# Shaping a nanobody against ribosomal protein uL6

An asparagine projects from a helix of bacterial large ribosomal subunit protein uL6, offering its amide to the backbone of a 121-residue nanobody. Around it, other helical residues, strands and loops complete the site.

Target sequence: MSRIGKLAIKLGDKTKAVIAGEQVNFEGPKGKLSVKLPGKVKVEIKDGQMTVQREDDSREARSLHGLTRTILANAAKGVSTGFEKKLDIRGVGFRAEVKGKAIHFSLGFSHPVVFNLPEGVTAEVDKAPRNEDSLPTVGLTLRSSDKEALGATAVNIRSLRPPEPYKGKGIKYAEERIRRKEGKTGTT

Starting nanobody: QVQLVESGGGLVQAGGSLRLSCAASGFTFKDYIMHWYRQAPGKEREWVAAIISNPGNTHYADSVKGRFTISRDNAKNTVYLQMNSLKPEDTAVYYCNVIVYRRDGSLGEYWGQGTQVTVSA

The predicted pose of the binder on its target:
């Protein structure tokens, strides 16, 4: 139990967590999440702090302890402040439009690509298109209280047209640096 | 660990049909876009088709549109490629592919071993 004090999860004044049977229900300004608890771990909430304790020192219990603490910490942050992921859509004529619970992409294919957002994930197309490295660039911001749903959504959208190695045309994470090959830009 | 296993390749005459399968494990299959790629001898691997999770939005490379159909069964963690009106130029090793979100925030890109499709004239 050497890490219980280091692993405490602080709950803000506006974030509530309630242990209900085998799950923890979180509520905060950015939404609600429920986390199902595995066996071999216990959760305590005292004085606005949540701690996770394992039932024994088995390999299974140690693995579940760390995983459970991470999931609970992400849930607490997600309902409190939320998570966001920014994507850059790079290319001439590349576009995104949010229509209801879907994003309609133009990505240089012969037809548009429709991506349905999962429950709890929202998207917004940034209003200020840019030029970066001589490519038109459209920003897309994804938001969710659920970090894993957000991550999966961002990966899926990027995989629709991953960045190519010469000009970096495609969809990338905003913070991602594309290693580009020389030779496609030396002769026009 | 993520595993993708393709099957259903073989030899077929032009105009024939084959159905490829890809059994997937080690990730939450229903949450991810699944892709098919192919690689002909001496050529770079090229994208063939993708299926976005339910309600099954699909898109295709122009060279196969109207002849190939991608589908998925989330209960069986399996993606399929129905290939109709096959042409000799469809001869290739066919791969399924997924890019997943890892807990450390990195991308995990995974490929199957491939299944050979040979279309004779």
């Amino acid at each position: 139990m050497s890490r219980i004090g280091k692993l405490a999860i602080k709950l803000g004044d506006k974030t509530k967590a309630v242990i209900a049977g085998e799950q923890v229900n979180f509520e905060g300004p950015k939404g609600k999440l429920s986390v199902k608890l595995p066996g071999k771990v216990k959760v305590e909430i005292k004085d606005g702090q949540m701690t996770v304790q394992r039932e024994d020192d088995s390999r299974e219990a140690r693995s579940l302890h760390g995983l459970t603490r991470t999931i609970l910490a992400n849930a607490a942050k997600g309902v409190s402040t939320g998570f966001e992921k920014k994507l850059d859509i790079r290319g001439v004529g590349f576009r995104a439009e949010v229509k209801g619970k879907a994003i309609h992409f133009s990505l240089g294919f012969s037809h548009p690509v429709v991506f349905n957002l999962p429950e709890g994930v929202t998207a917004e197309v940034d209003k200020a298109p840019r030029n970066e490295d001589s490519l038109p660039t459209v920003g897309l911001t994804l938001r969710s209280s659920d970090k894993e749903a957000l991550g999966a959504t961002a990966v899926n959208i990027r995989s629709l047209r991953p960045p190519e190695p010469y000009k970096g045309k495609g969809i990338k994470y905003a913070e991602e640096r594309i290693r580009r090959k020389e030779g496609k830009t030396g002769t026009t | 660990q993520v595993q993708l296993v393709e099957s259903g390749g073989g030899l077929v005459q032009a105009g024939g049909s084959l159905r490829l399968s890809c059994a997937a494990s080690g990730f939450t299959f229903k949450d991810y876009i699944m892709h098919w790629y192919r690689q002909a001898p001496g050529k770079e691997r090229e994208w063939v088709a993708a299926i976005i999770s339910n309600p099954g939005n699909t898109h295709y490379a122009d060279s196969v549109k109207g002849r190939f159909t991608i589908s998925r069964d989330n209960a069986k963690n399996t993606v399929y490629l129905q290939m109709n009106s096959l042409k000799p130029e469809d001869t290739a090793v066919y791969y399924c592919n997924v890019i997943v979100y890892r807990r450390d925030g990195s991308l995990g890109e995974y490929w199957g071993q491939g299944t050979q499709v040979t279309v004779s004239a």

Every structure here is modelled, and every effect reflects a computed rating of the interface rather than a measurement. Numbering runs sequentially along each chain instead of following an antibody scheme.

That asparagine is the target's N156, and it meets the binder's CDR1. CDR2 lies against the strand from V113 to F115, while CDR3 reaches along the helix. Each design mutates the current lead, initially the starting nanobody, and is compared with it.

## Design 1

Q: The binder's Y101, in CDR3, rests on the target's E148, G151 and V155. What does Y to H at position 101 do?

A: Predicted binding is stronger, and this design becomes the current lead. H101 touches only G151. A smaller ring may sit more easily against the helix, though the contacts alone do not explain the gain.

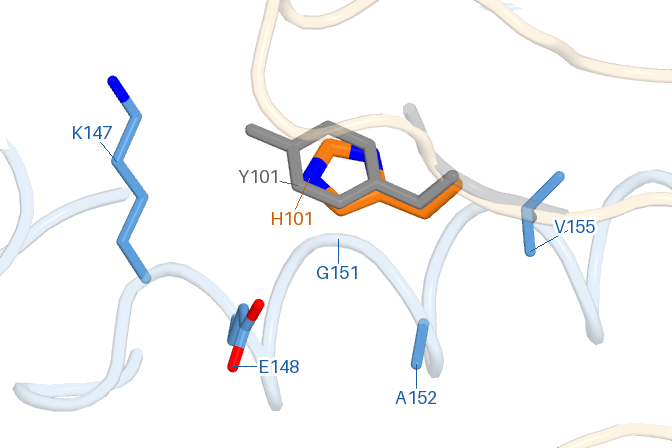
Y to H at position 101 near the target's E148, G151 and V155, with the old side chain gray, the new one orange and target residues blue. Dashes in these pictures mark polar contacts in a single prediction; the discussion ignores those that don't recur across predictions.

## Design 2

Q: V100 in CDR3 only grazes the target's V155. How does V to D at position 100 fare?

A: It brings a large predicted loss. D100 still grazes V155, and the binder's E44 gains a hydrogen bond to the target's Y166. Neither explains the loss, but valine may support the loop in a way that a charged residue cannot.

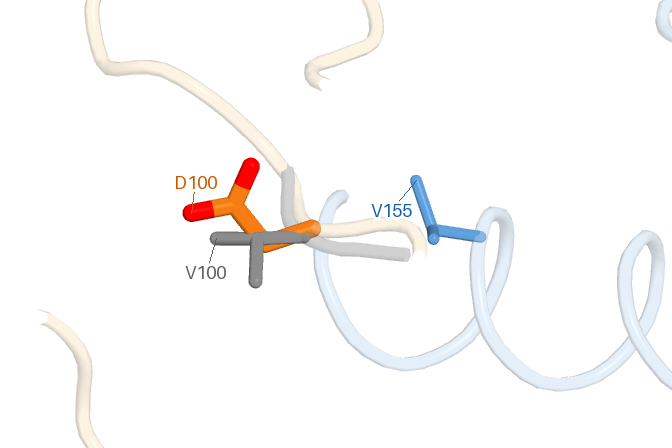
V to D at position 100, beside the target's V155.

## Design 3

Q: Y32 in CDR1 lies against the target's A152 and V155. What follows from Y to H at position 32?

A: Predicted binding is much weaker, and the model cannot place the binder with confidence. With no reliable contacts to read, one can only suggest that the larger ring helps seat CDR1 on these nonpolar side chains.

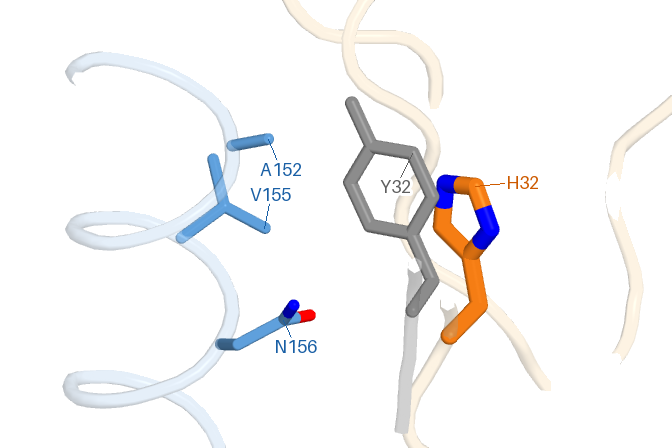
Y to H at position 32, with the target's A152, V155 and N156.

## Design 4

Q: I33 in CDR1 packs against the target's F115, N156 and L160. In CDR2, N57 hydrogen-bonds to the backbone of V114, and H59 meets H111 and V113. What happens with I to L at position 33, N to V at 57 and H to E at 59?

A: The trio is predicted to diminish binding greatly. L33 keeps the backbone hydrogen bond to N156 but trades F115 for S159. V57 has no polar group to bond with V114, while E59 keeps both partners. The lost packing and lost bond are plausible causes, but neither is isolated.

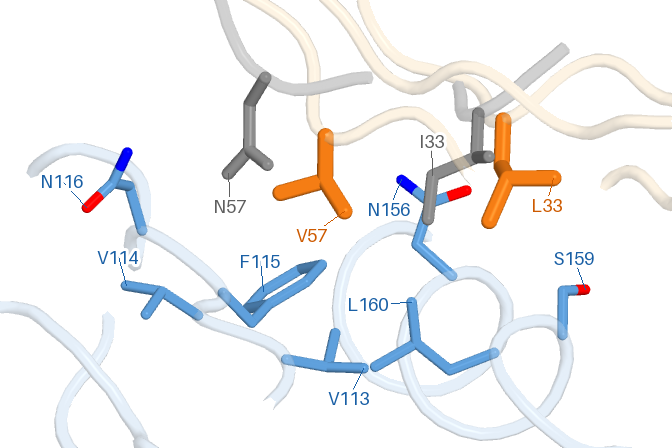
I to L at position 33 and N to V at 57, near the target's V114, F115, N156 and L160.

## Design 5

Q: D31 in CDR1 bonds through its backbone to the target's N156. In CDR3, I99 touches V155, and L107 lies on V155, R158 and Y173. What comes of D to L at position 31, I to L at 99 and L to E at 107?

A: This design is predicted to bind more tightly, and all three mutations pass into the current lead. L31 retains the backbone bond, and L99 shifts to S159. E107 keeps its packing while adding a salt bridge to R158 and a hydrogen bond to Y173. An acid suits those neighbors, but the credit belongs to the set.

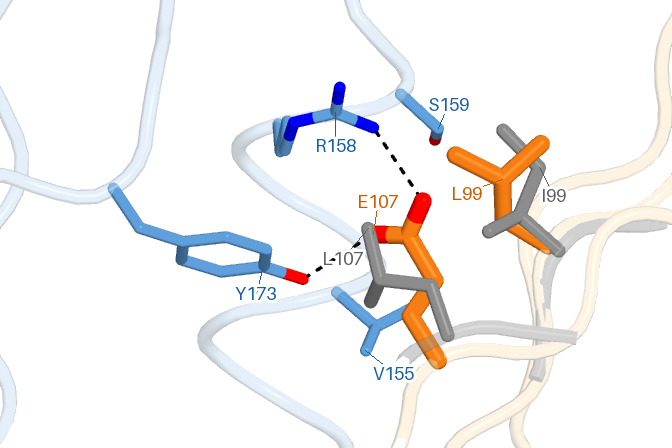
L to E at position 107 and I to L at 99, with the target's V155, R158, S159 and Y173.

## Design 6

Q: G108 in CDR3 has no lasting contact with the target. What is the effect of G to R at position 108?

A: The mutation is predicted to be very harmful. R108 finds no steady partner either, while the binder's T28 and L31 pick up contacts with the target's E148, and L31 with A152. Glycine may permit a loop shape that arginine disturbs.

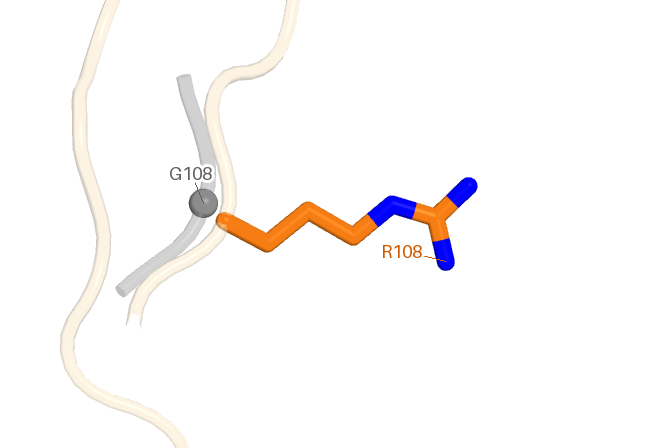
G to R at position 108, with no target residue near enough to draw.

## Design 7

Q: I52 in CDR2 sits against the target's F115 and L160. Does I to L at position 52 matter?

A: Predicted binding is about the same, so the current lead stays. L52 keeps F115 and lets go of L160, suggesting that either nonpolar shape serves here.

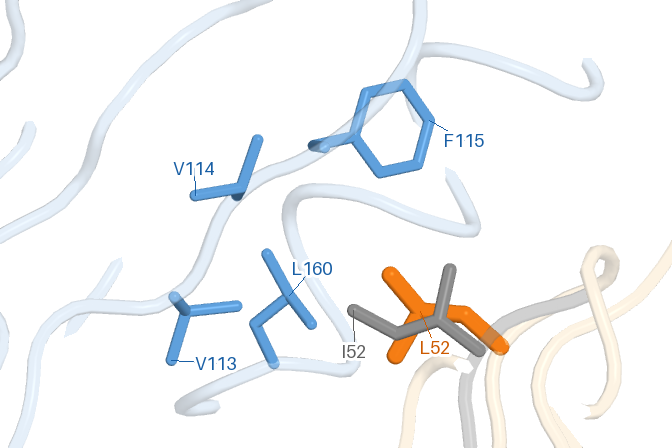
I to L at position 52, near the target's F115 and L160.

## Design 8

Q: The binder's E107 packs against the target's V155, R158 and Y173, pairing its charge with R158 and hydrogen-bonding to Y173. What about E to N at position 107?

A: The swap is predicted to be harmless, though no improvement. N107 keeps V155 and the bond to Y173 but loses R158, and the binder's R103 leaves the target's L67. The salt bridge therefore looks dispensable.

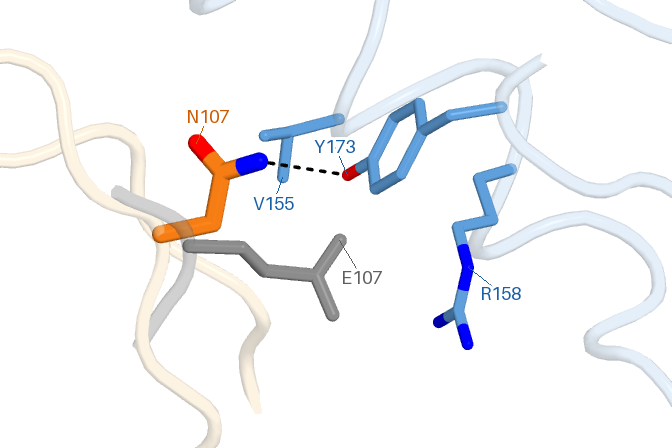
E to N at position 107, with the target's V155, R158 and Y173.

## Design 9

Q: The binder's Y32 touches the target's A152, V100 brushes V155, and R103 in CDR3 rests on L67. How do Y to H at position 32, V to A at 100 and R to H at 103 fare together?

A: The result is a large predicted loss. H32 only skims the helix, A100 still brushes V155, and H103 bonds to E148. The binder's T28 and L31 gain contacts, while E107 loses R158. Design 3 makes H32 a likely contributor.

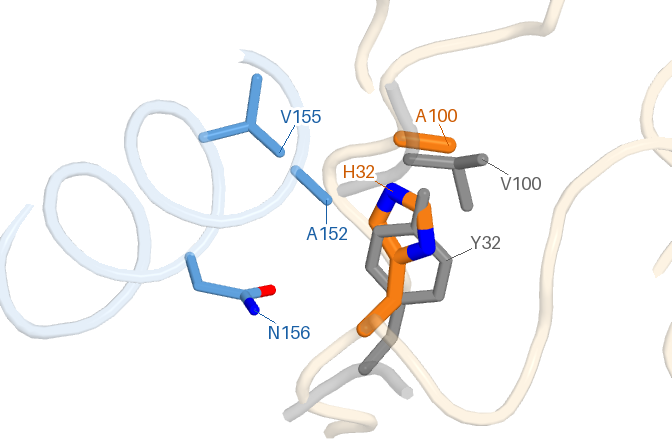
Y to H at position 32 and V to A at 100, with the target's A152, V155 and N156.

## Design 10

Q: H59 in CDR2 leans on the target's V113. What does H to R at position 59 bring?

A: Predicted binding is weaker, even though R59 reaches F109 as well as V113. Elsewhere, the binder's L31 gains A152 and E107 stops packing against R158. A long, charged side chain may suit this nonpolar spot less well than a compact ring.

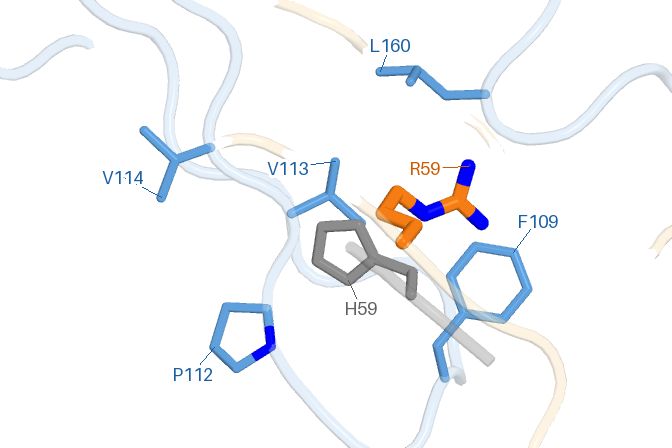
H to R at position 59, near the target's F109 and V113.

## Design 11

Q: P55 in CDR2 has no steady partner, while L99 touches the target's S159 and R103 touches L67. What results from P to R at position 55, L to F at 99 and R to W at 103?

A: Predicted binding hardly moves, and the current lead stands. R55 remains without a partner, F99 keeps S159, and W103 just brushes E148. These positions appear tolerant, unless opposing effects cancel.

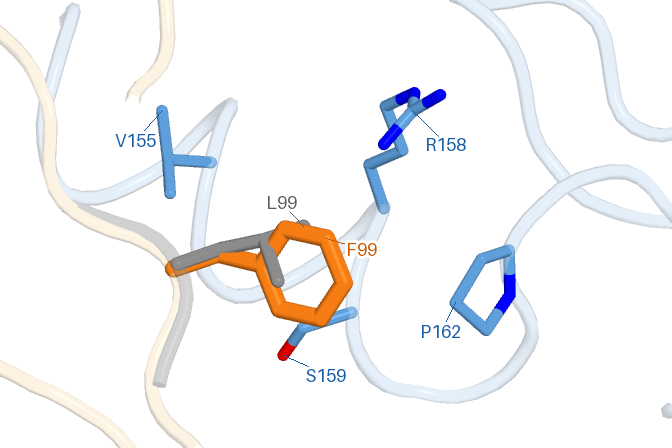
L to F at position 99, with the target's V155, R158, S159 and P162.

## Design 12

Q: In CDR3, V100 grazes the target's V155, H101 touches G151, and E107 engages V155, R158 and Y173. What happens with V to L at position 100, H to Y at 101 and E to D at 107?

A: There is no clear predicted gain or loss, and none is kept. L100 still grazes V155, Y101 touches E148 and G151, and the shorter D107 keeps its polar bonds but leaves V155. Histidine's earlier advantage at 101 may depend on context, or be offset here.

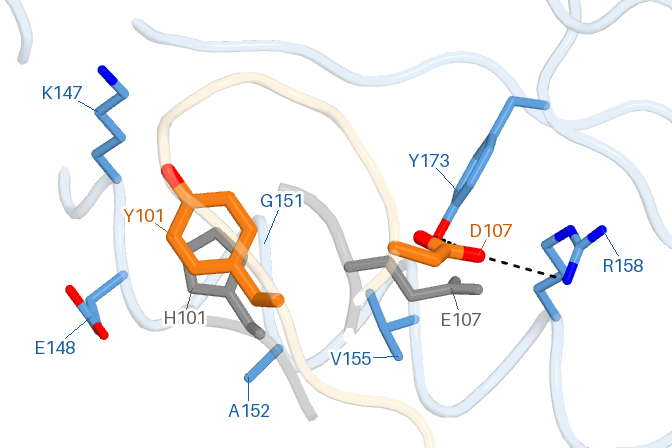
H to Y at position 101 and E to D at 107, near the target's E148, G151, R158 and Y173.

## Design 13

Q: The binder's H101 contacts the target's G151. How does H to S at position 101 turn out?

A: Predicted binding holds level, leaving the current lead in place. S101 touches G151 and V155, so a ring seems unnecessary where the helix presents a glycine.

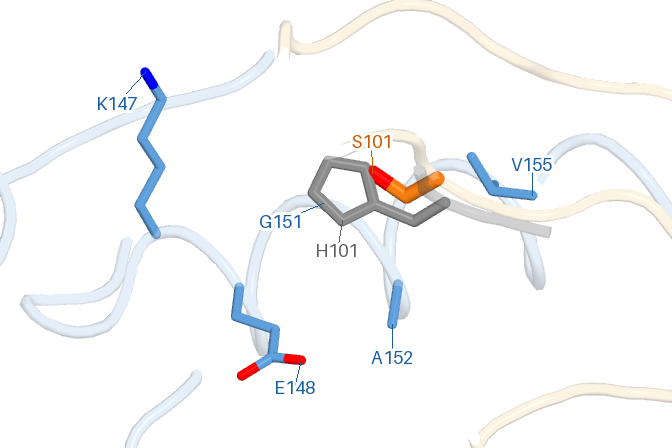
H to S at position 101, near the target's G151 and V155.

## Design 14

Q: The binder's E107 packs beside the target's V155 and makes polar bonds to R158 and Y173. What does E to P at position 107 do?

A: It is predicted to be neutral and is not adopted. P107 packs against R158 and Y173 without either bond, while the binder's Y32 and L99 gain V155. Packing can apparently stand in for polar bonding here.

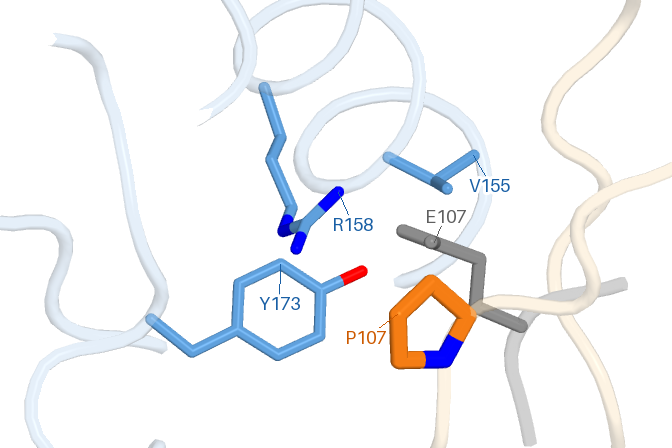
E to P at position 107, with the target's V155, R158 and Y173.

## Design 15

Q: The binder's Y32 meets the target's A152, I33 meets F115, N156 and L160, and L99 meets S159. What follows from Y to H at position 32, I to E at 33 and L to F at 99?

A: This design is predicted to bind far more weakly, in a different pose. H32 touches A152, and F99 has no steady contact. E33 keeps the backbone bond to N156 but exchanges F115 and L160 for V155 and S159. An acid probably suits that nonpolar patch poorly, although H32 is also suspect.

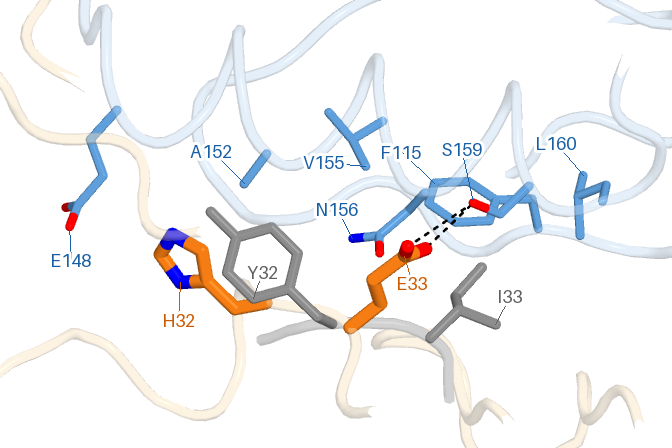
I to E at position 33 and Y to H at 32, near the target's F115, A152, N156 and L160.

## Design 16

Q: The binder's I33 nestles among the target's F115, N156 and L160, with H59 on V113 and R103 on L67. What comes of I to H at position 33, H to W at 59 and R to V at 103?

A: Predicted binding is much weaker. H33 loses L160, W59 reaches it, and V103 adds T70. The binder's H35 also loses a hydrogen bond to S159, and E107 loses R158. The new rings may unsettle the interface, but their effects cannot be separated.

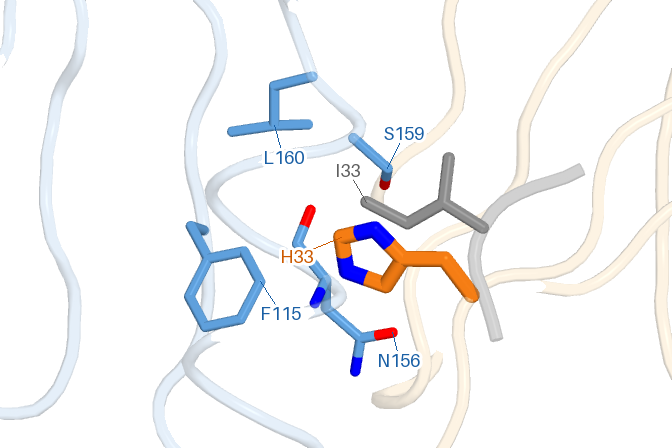
I to H at position 33, with the target's F115, N156, S159 and L160.

## Design 17

Q: The binder's P55 makes no consistent target contact. Does P to N at position 55 change anything?

A: Predicted binding is essentially unchanged, and the current lead remains. N55 only brushes the target's N116, as fits a position at the rim.

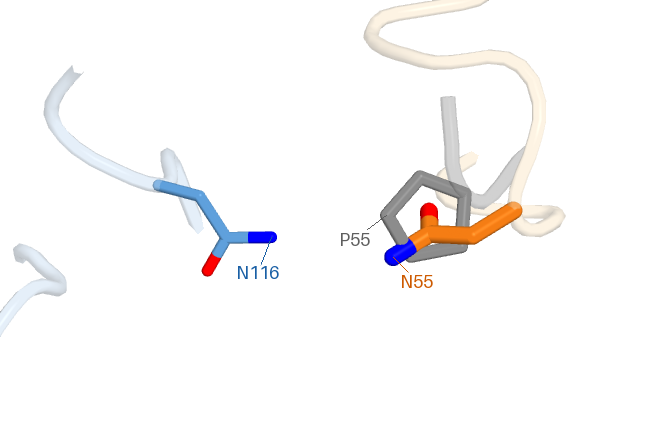
P to N at position 55, beside the target's N116.

## Design 18

Q: H35 in CDR1 hydrogen-bonds to the target's S159, N57 bonds to the backbone of V114, and V100 grazes V155. How do H to M at position 35, N to Y at 57 and V to M at 100 fare?

A: Together they give a large predicted loss. M35 and Y57 touch the same partners without hydrogen bonds, and M100 still grazes V155. The binder's L31 gains E148 and Y32 gains V155. The missing bonds are a plausible cause, though none is tested alone.

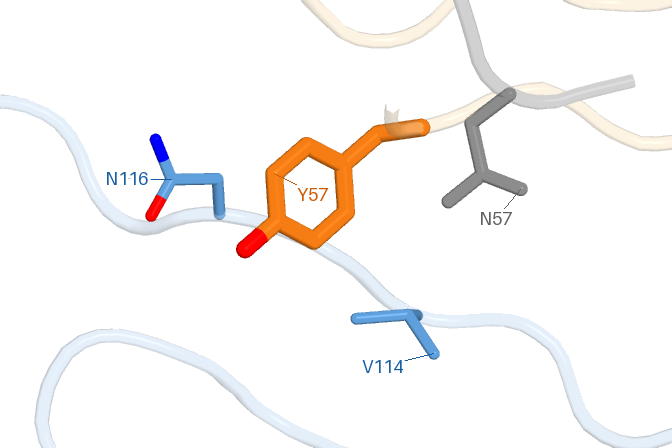
N to Y at position 57, with the target's V114 and N116.

## What the predictions favor

The best overall is Design 5, which carries L31, L99, H101 and E107. Its predicted binding is much stronger than that of the starting nanobody, and its modelled interface is moderately confident.

Final nanobody: QVQLVESGGGLVQAGGSLRLSCAASGFTFKLYIMHWYRQAPGKEREWVAAIISNPGNTHYADSVKGRFTISRDNAKNTVYLQMNSLKPEDTAVYYCNVLVHRRDGSEGEYWGQGTQVTVSA

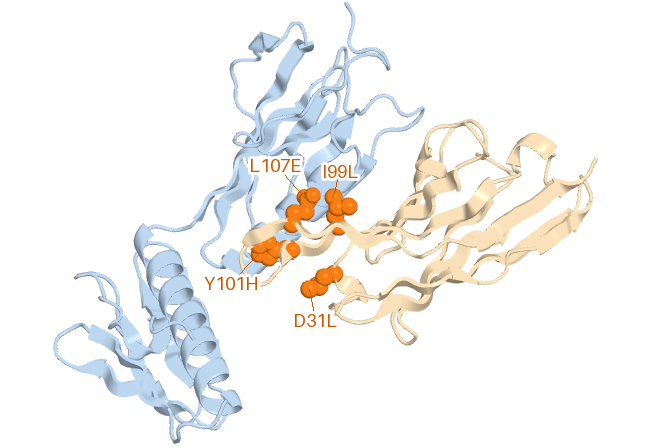
The final complex, with the target pale blue, the binder pale orange and the side chains that differ from the start as orange spheres.

The predictions favor a CDR1 seated on the target's helix, with tyrosine at 32 over A152 and isoleucine at 33 against F115, N156 and L160. They also favor keeping the hydrogen bonds from the binder's H35 to S159 and from N57 to the V114 backbone, although positions 33, 35 and 57 change only in combinations. Isoleucine or leucine serves at 52, and histidine is preferred to arginine at 59.

In CDR3, histidine or serine suits position 101 over the target's G151. Position 107 accepts an acid, an amide or proline, each in contact with Y173. Binder positions 55, 99 and 103 appear to allow some variety.

The clearest things to avoid are histidine at 32, aspartate at 100 and arginine at 108. The last two have little or no contact with the target, so the predictions favor preserving residues that may shape the loop as carefully as those that form the interface.